# A nanobody against a putative pterin-4-alpha-carbinolamine dehydratase

Target, from a Pseudonocardiales bacterium: MSARDLATRSCKDCTPGAERLEDAQAAELHLQIDAAWERAADQVIRRVFTFSNFREPFALATQIALLAESQGHHPDLEVSWGKLTVTFTTHHAGGLTESDFVMAAKIDAFAPT

Starting nanobody: QVQLVESGGGLVQAGGSLRLSCAASGIIDRIKMMGWYRQAPGKERELVAGISARSGRTYYADSVKGRFTISRDNAKNTVYLQMNSLKPEDTAVYYCAAFLGVSLEDRYWGQGTQVTVSS

This is the structural model for those sequences.
Amino acid sequence: MSARDLATRSCKDCTPGAERLEDAQAAELHLQIDAAWERAADQVIRRVFTFSNFREPFALATQIALLAESQGHHPDLEVSWGKLTVTFTTHHAGGLTESDFVMAAKIDAFAPT
Amino acid sequence: QVQLVESGGGLVQAGGSLRLSCAASGIIDRIKMMGWYRQAPGKERELVAGISARSGRTYYADSVKGRFTISRDNAKNTVYLQMNSLKPEDTAVYYCAAFLGVSLEDRYWGQGTQVTVSS
């Protein structure tokens, strides 16, 4: 019998029909990802990365984009000089799903602290 | 793989306090969060308070905010629930939980401890 964590799960299980999480369920998953992820009342999770150039936020955004493409679940990415904002939600569910938190956990595994 | 041992339940009068403890052992370095759930007769088990293992970020159900405090002693891998200003509505079996991930197979539960608040 094996245990799984958020970072090792495939978002391919994030099929159409995935249900929007209730607040308590989202709170459970939020406790399991990096504290820098914020969960707002607008049914998103969002993390801001700061840098002292344009190259690094662009490079990180590219890495996240390739991950998102491989997993089939995509964030909104905002890249500017010194800043990357990553936002997840599940539009077809009208809010947060398990997939949003799985993606956040995968990003936590390679993102700078 | 993870064992949870709860203590501190009992009978207390309304307005009183109790402190619950939950000691974790086994493969504890993989725990992502710990929490306290409660289940009153005829009701579903509900999350009362949770704490992130890495960051210490906490969550409280609205019904207990301002009265209950969750804390963790990382050195002892023990989680506490300080319950103040107890009400008869807090009467339930309280379960400690440890979660290694989102899967139900990754959730471990204690045996439960009865908390009874008399009027």

The site centred on a target helix carrying Glu28, Leu31 and Gln32, and on the loop after it. All structures were computed, and each mutation's effect was inferred from a predicted interface rather than measured. Numbering runs sequentially along each chain, mutations always refer to the binder, and the baseline is the best design up to that point.

## CDR3 and the target helix

The first variant combined V102I and L104K in CDR3. The binder's Val102 had packed against target Leu6, while Leu104 had no steady contact. Predicted binding rose, and both mutations were kept. Ile102 now lay against the target's Leu29, Phe101 and Val102, and Lys104 remained free. The extra carbon plausibly helped fill this hydrophobic patch.

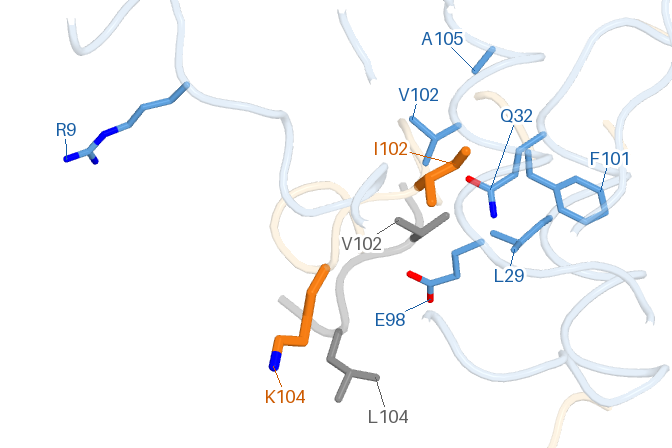
V102I and L104K near target Leu29, Phe101 and Val102, with old side chains gray, new ones orange and target residues blue. Here and below, any dashes link polar atoms that lie close in one sampled model; the text counts only contacts that most of the models share.

Next came S55D and F99W. Ser55 had grazed target Ala35, and Phe99 had rested on Glu28 and Gln32. The pair was predicted to outperform the baseline and was adopted. Both positions kept their partners, while binder Arg57 traded its hydrogen bond to the Ala35 backbone for bonds to the His30 and Ile33 backbones. Either the larger ring or this rearrangement may have helped.

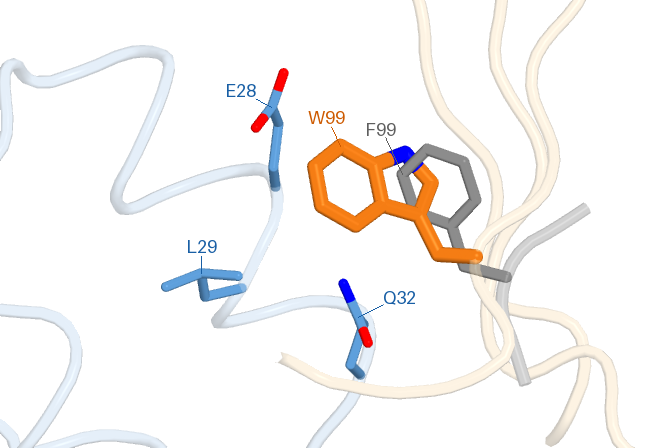
F99W beside target Glu28, Leu29 and Gln32.

M33S and S103L replaced a methionine lying on target Glu28 and Leu31 and a serine brushing Glu98. Computed binding went up, giving a new baseline. Ser33 touched the helix only lightly, and Leu103 packed against target Arg9 and Glu98. New hydrogen bonds joined Trp99 to Glu28 and the binder's Gly101 backbone to Gln32, so removing methionine may have let CDR3 settle closer.

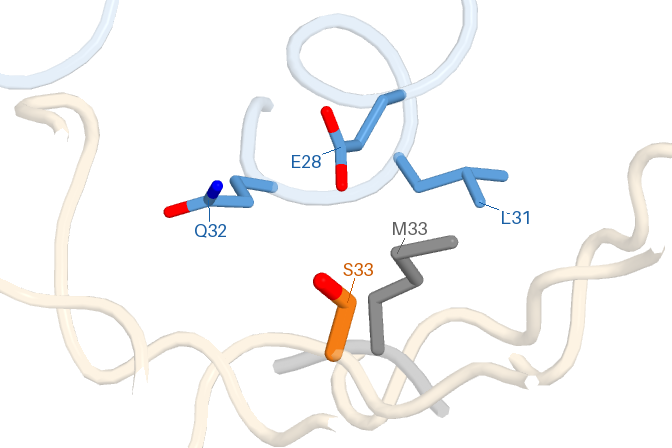
M33S facing target Glu28, Leu31 and Gln32.

## CDR2 and the rim of the site

S52R and D106N altered Ser52, which packed on target Leu31 and hydrogen-bonded to its backbone, and Asp106, which skimmed Leu6. Predicted binding dropped steeply, and the pair was discarded. No reliable pose emerged. A serine so close to the target backbone probably left no room for arginine.

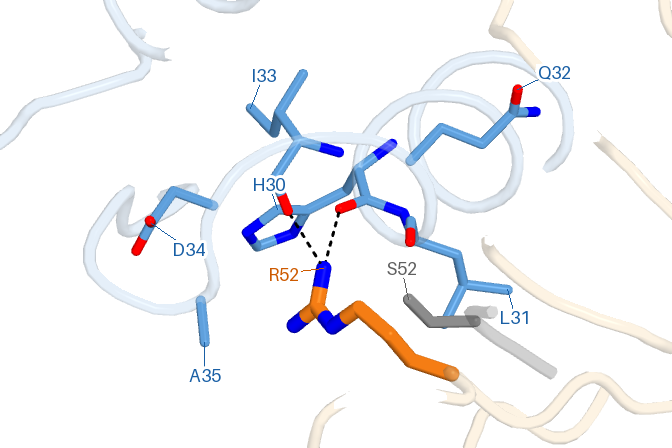
S52R beside target His30, Leu31 and Gln32.

R30W and L103H changed an arginine with no steady partner and the leucine on target Arg9 and Glu98. The variant was predicted to roughly match the baseline, which was retained. Trp30 reached target Met1, Ser2 and Asp5, His103 hydrogen-bonded to Glu98, and binder Asp106 formed a salt bridge with Arg9. These additions brought no evident gain, perhaps because exposed polar contacts compete with water.

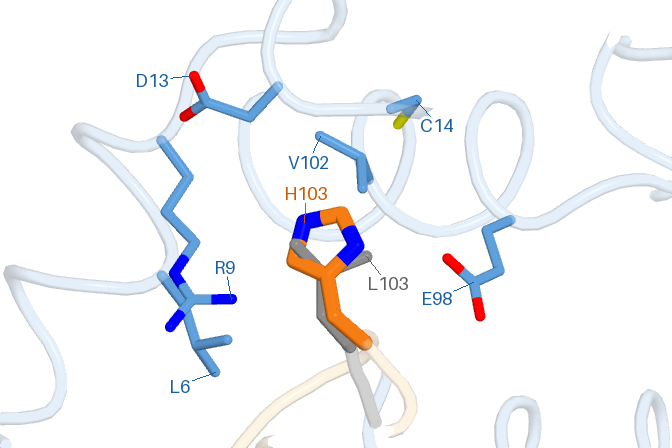
L103H near target Arg9 and Glu98.

## The Leu29 patch and the Asp34 loop

I102V was paired with E105G. Ile102 had contacted the target's Leu29, Gln32, Glu98, Phe101 and Val102, and Glu105 had touched Met1. Computed binding fell far below the baseline, and neither was kept. Valine preserved the backbone hydrogen bond to Gln32 but packed only on Leu6 and Leu29, while Gly105 had no steady contact. An underfilled patch was a likely cause, though glycine may also have loosened the loop.

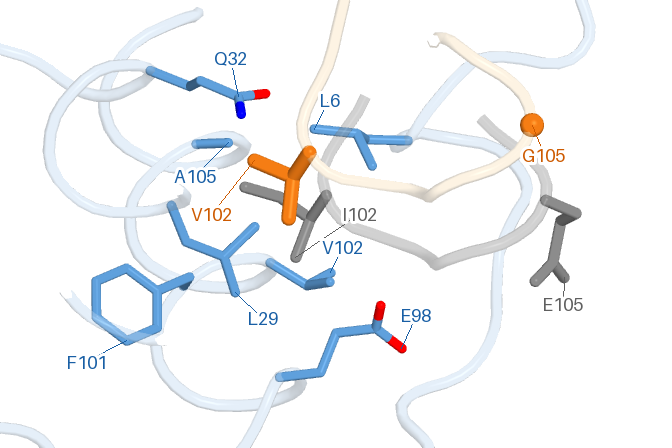
I102V and E105G, with target Leu6, Leu29, Phe101 and Val102.

R54Y and I102A replaced the same isoleucine and an arginine that lay along target Gln32 to Asp34, forming a salt bridge with Asp34. Predicted binding dropped sharply, so the baseline stood. The complex could not be modelled with confidence. Tyrosine lacks the charge and alanine most of the hydrophobic bulk, and either loss could have mattered.

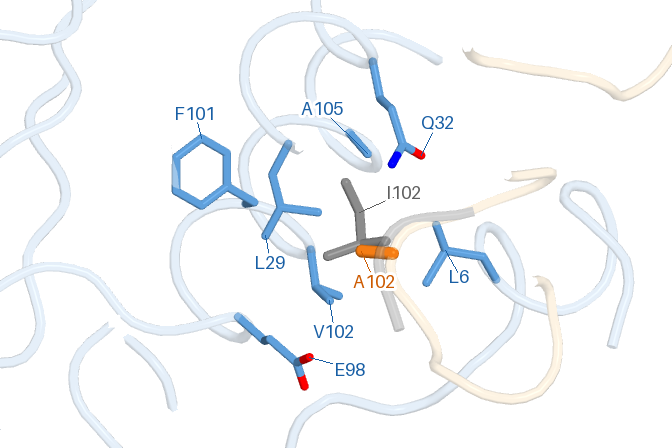
I102A overlaid on the baseline pose, near target Leu29, Phe101 and Val102.

## Around Leu31 and Glu98

In the variant with R57V and W99R, the outgoing Arg57 had hydrogen-bonded to the target's His30 and Ile33 backbones and packed on Leu31 and Ala35. Trp99 had hydrogen-bonded to Glu28. The pair was predicted to underperform the baseline and was rejected. Arg99 made a salt bridge with Glu28, but Val57 barely reached Leu31 and Ala35. The new charge pair apparently could not offset the lost backbone bonds.

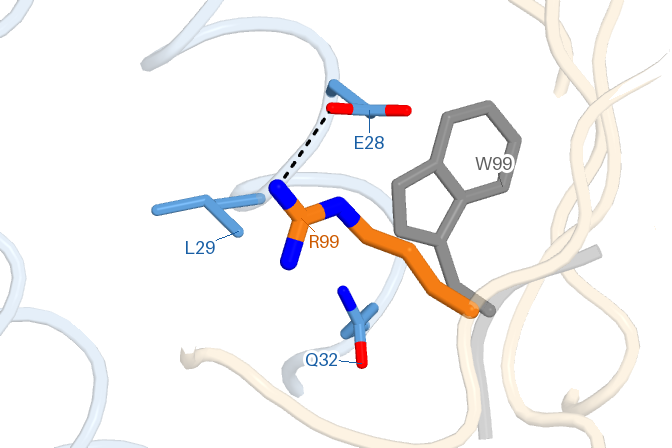
W99R beside target Glu28, Leu29 and Gln32.

G50A and S52Y enlarged two residues facing target Leu31, the glycine grazing it and the serine bonded to its backbone. Computed binding was down heavily, and both were set aside. No credible pose was found, again suggesting crowding against the helix.

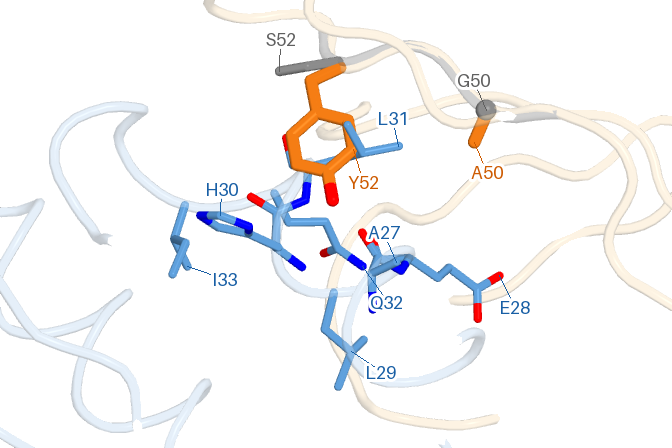
S52Y and G50A overlaid on the baseline pose, near target Leu31.

L103K and Y108F exchanged the leucine on target Arg9 and Glu98 and a tyrosine with no steady contact. Predicted binding stayed about level, and the baseline was unchanged. Lys103 only brushed Glu98, and Phe108 remained free. With leucine, histidine and lysine faring alike, position 103 seemed tolerant.

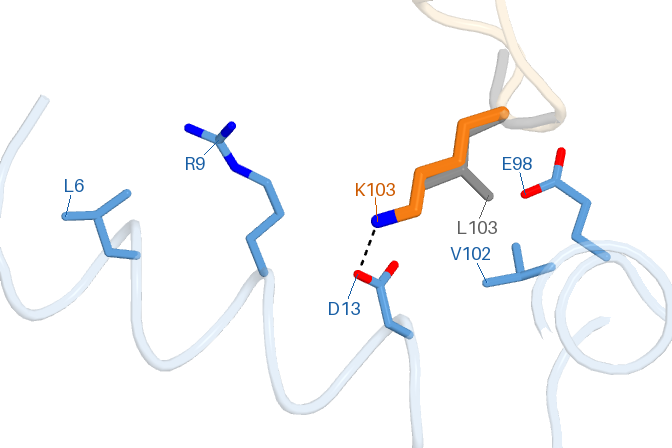
L103K near target Arg9 and Glu98.

## The contacts with Glu28

W99H and E105S replaced the tryptophan on target Glu28 and Gln32 and the glutamate on Met1. The variant was predicted to outperform the baseline and took its place. His99 retained the packing and the hydrogen bond to Glu28, while Ser105 had no steady contact. Binder Ser33 took over from Tyr37 as another donor to Glu28. The smaller ring may have suited this polar cluster, or shedding a negative charge may have helped against an acidic target.

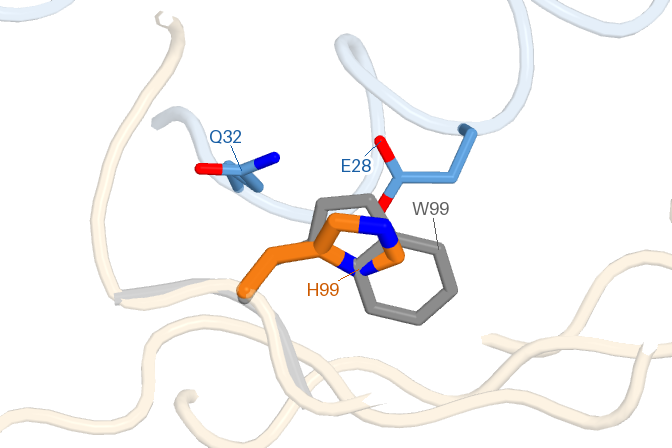
W99H facing target Glu28 and Gln32.

S52Y was then combined with H99R, removing the serine bonded to the target's Leu31 backbone and the histidine bonded to Glu28. Computed binding was far below the baseline, and the variant was dropped. It had no dependable pose. Since Arg99 had been accommodated earlier, tyrosine was the likelier cause.

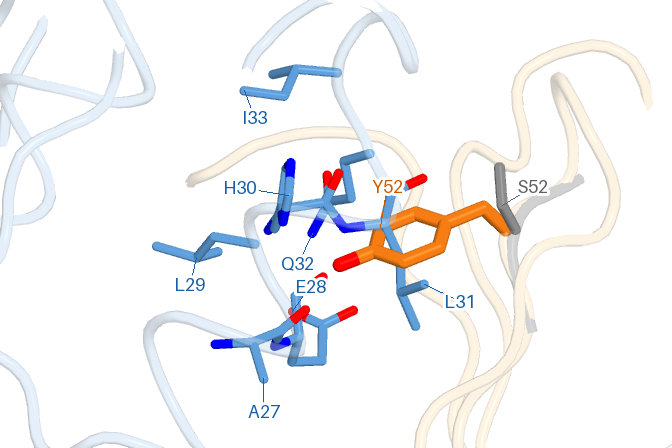
S52Y overlaid on the baseline pose, near target His30, Leu31 and Gln32.

## Gln32 and its neighbours

K32H and I102V changed the binder's Lys32, which rested on target Gln32, and the isoleucine in the hydrophobic patch. Predicted binding fell steeply, and neither was carried forward. His32 still touched Gln32, but valine lost target Leu29, and the Gly101 backbone bond to Gln32 disappeared. The shorter side chain probably seated CDR3 less well.

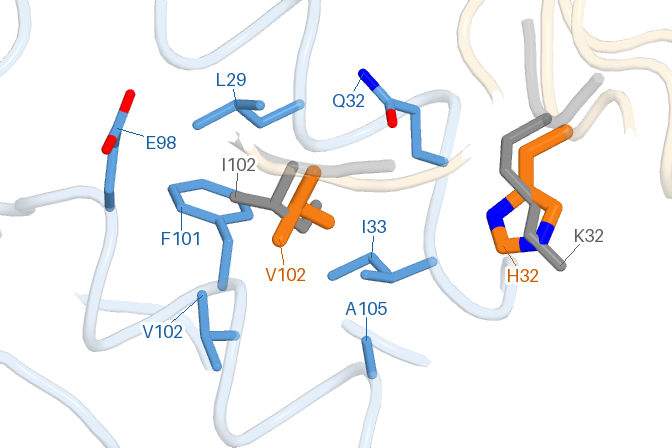
I102V and K32H, with target Leu29, Gln32 and Phe101.

R54D and I102L altered the arginine paired with target Asp34 and, once more, Ile102. This variant was predicted to underperform the baseline and was not kept. Asp54 lost steady contact, plausibly repelled by Asp34. Leucine covered the same patch but lacked the backbone bond to Gln32. Target Glu28 lost Ser33 and gained binder Tyr37 and Arg107, evidently without making up the deficit.

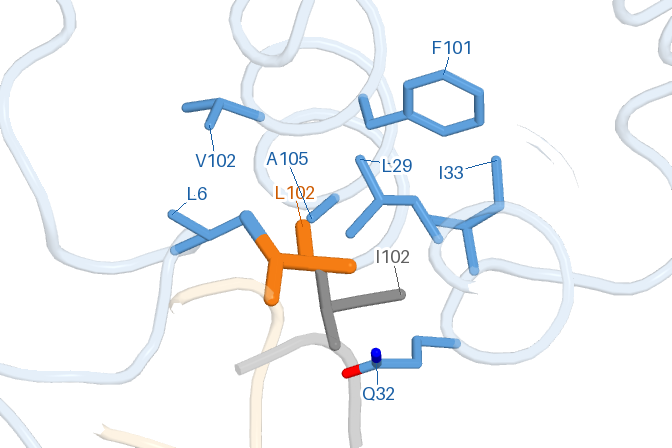
I102L among target Leu29, Gln32, Phe101 and Val102.

R57Y and I102V replaced the arginine bonded to the target's His30 and Ile33 backbones and the isoleucine spanning Leu29 and Phe101. Computed binding was down sharply, leaving the baseline in place. Tyr57 merely packed on Leu31, valine again lost Leu29, and Gly101 released Gln32. New hydrogen bonds from Tyr37 to Glu28 and from Asp55 to the Ala35 backbone apparently did not compensate.

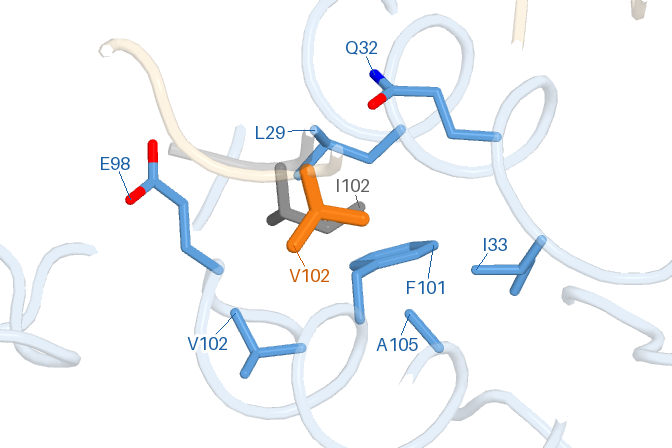
I102V near target Leu29, Phe101 and Val102.

S33H and S52W replaced the serines hydrogen-bonded to target Glu28 and the Leu31 backbone, respectively. Predicted binding dropped steeply, and the pair was rejected. No trustworthy pose remained, as with every variant that enlarged position 52, although His33 may have added to the crowding.

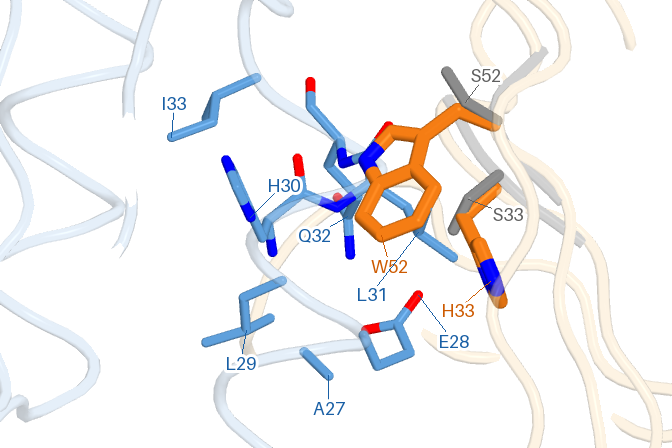
S52W and S33H overlaid on the baseline pose, near target Glu28 and Leu31.

## What the target asks of a binder

The best design carried M33S, S55D, F99H, V102I, S103L, L104K and E105S. It had a confidently modelled interface and was predicted to bind far better than the starting nanobody.

Final sequence: QVQLVESGGGLVQAGGSLRLSCAASGIIDRIKSMGWYRQAPGKERELVAGISARDGRTYYADSVKGRFTISRDNAKNTVYLQMNSLKPEDTAVYYCAAHLGILKSDRYWGQGTQVTVSS

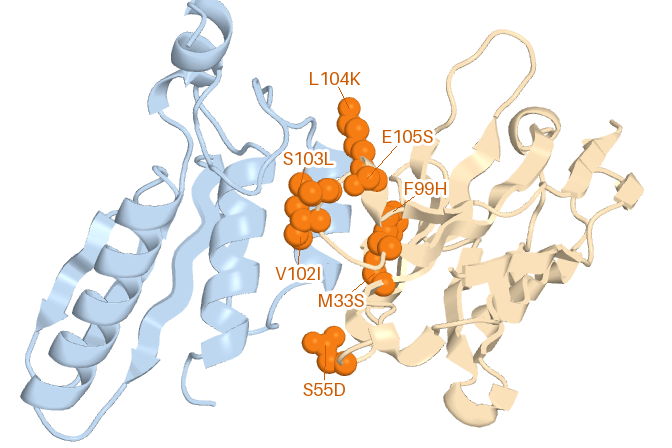
The final complex, with the target pale blue, the binder pale orange and the changed side chains as orange spheres.

Because mutations came in pairs, individual contributions remained inferences. The predictions favored isoleucine at binder position 102, filling the patch of target Leu29, Phe101 and Val102, with the binder backbone at 101 and 102 bonded to Gln32. They favored compact hydrogen-bond donors, Ser33 and His99, at target Glu28. In CDR2 they favored a small Ser52 against Leu31, a positive Arg54 opposite Asp34, and Arg57 reaching the His30 and Ile33 backbones.

The changes to avoid were added bulk at 52, a shorter side chain at 102, and loss of either of those arginines. Position 103 tolerated varied side chains, and extra contacts at the target's N-terminus brought no predicted advantage.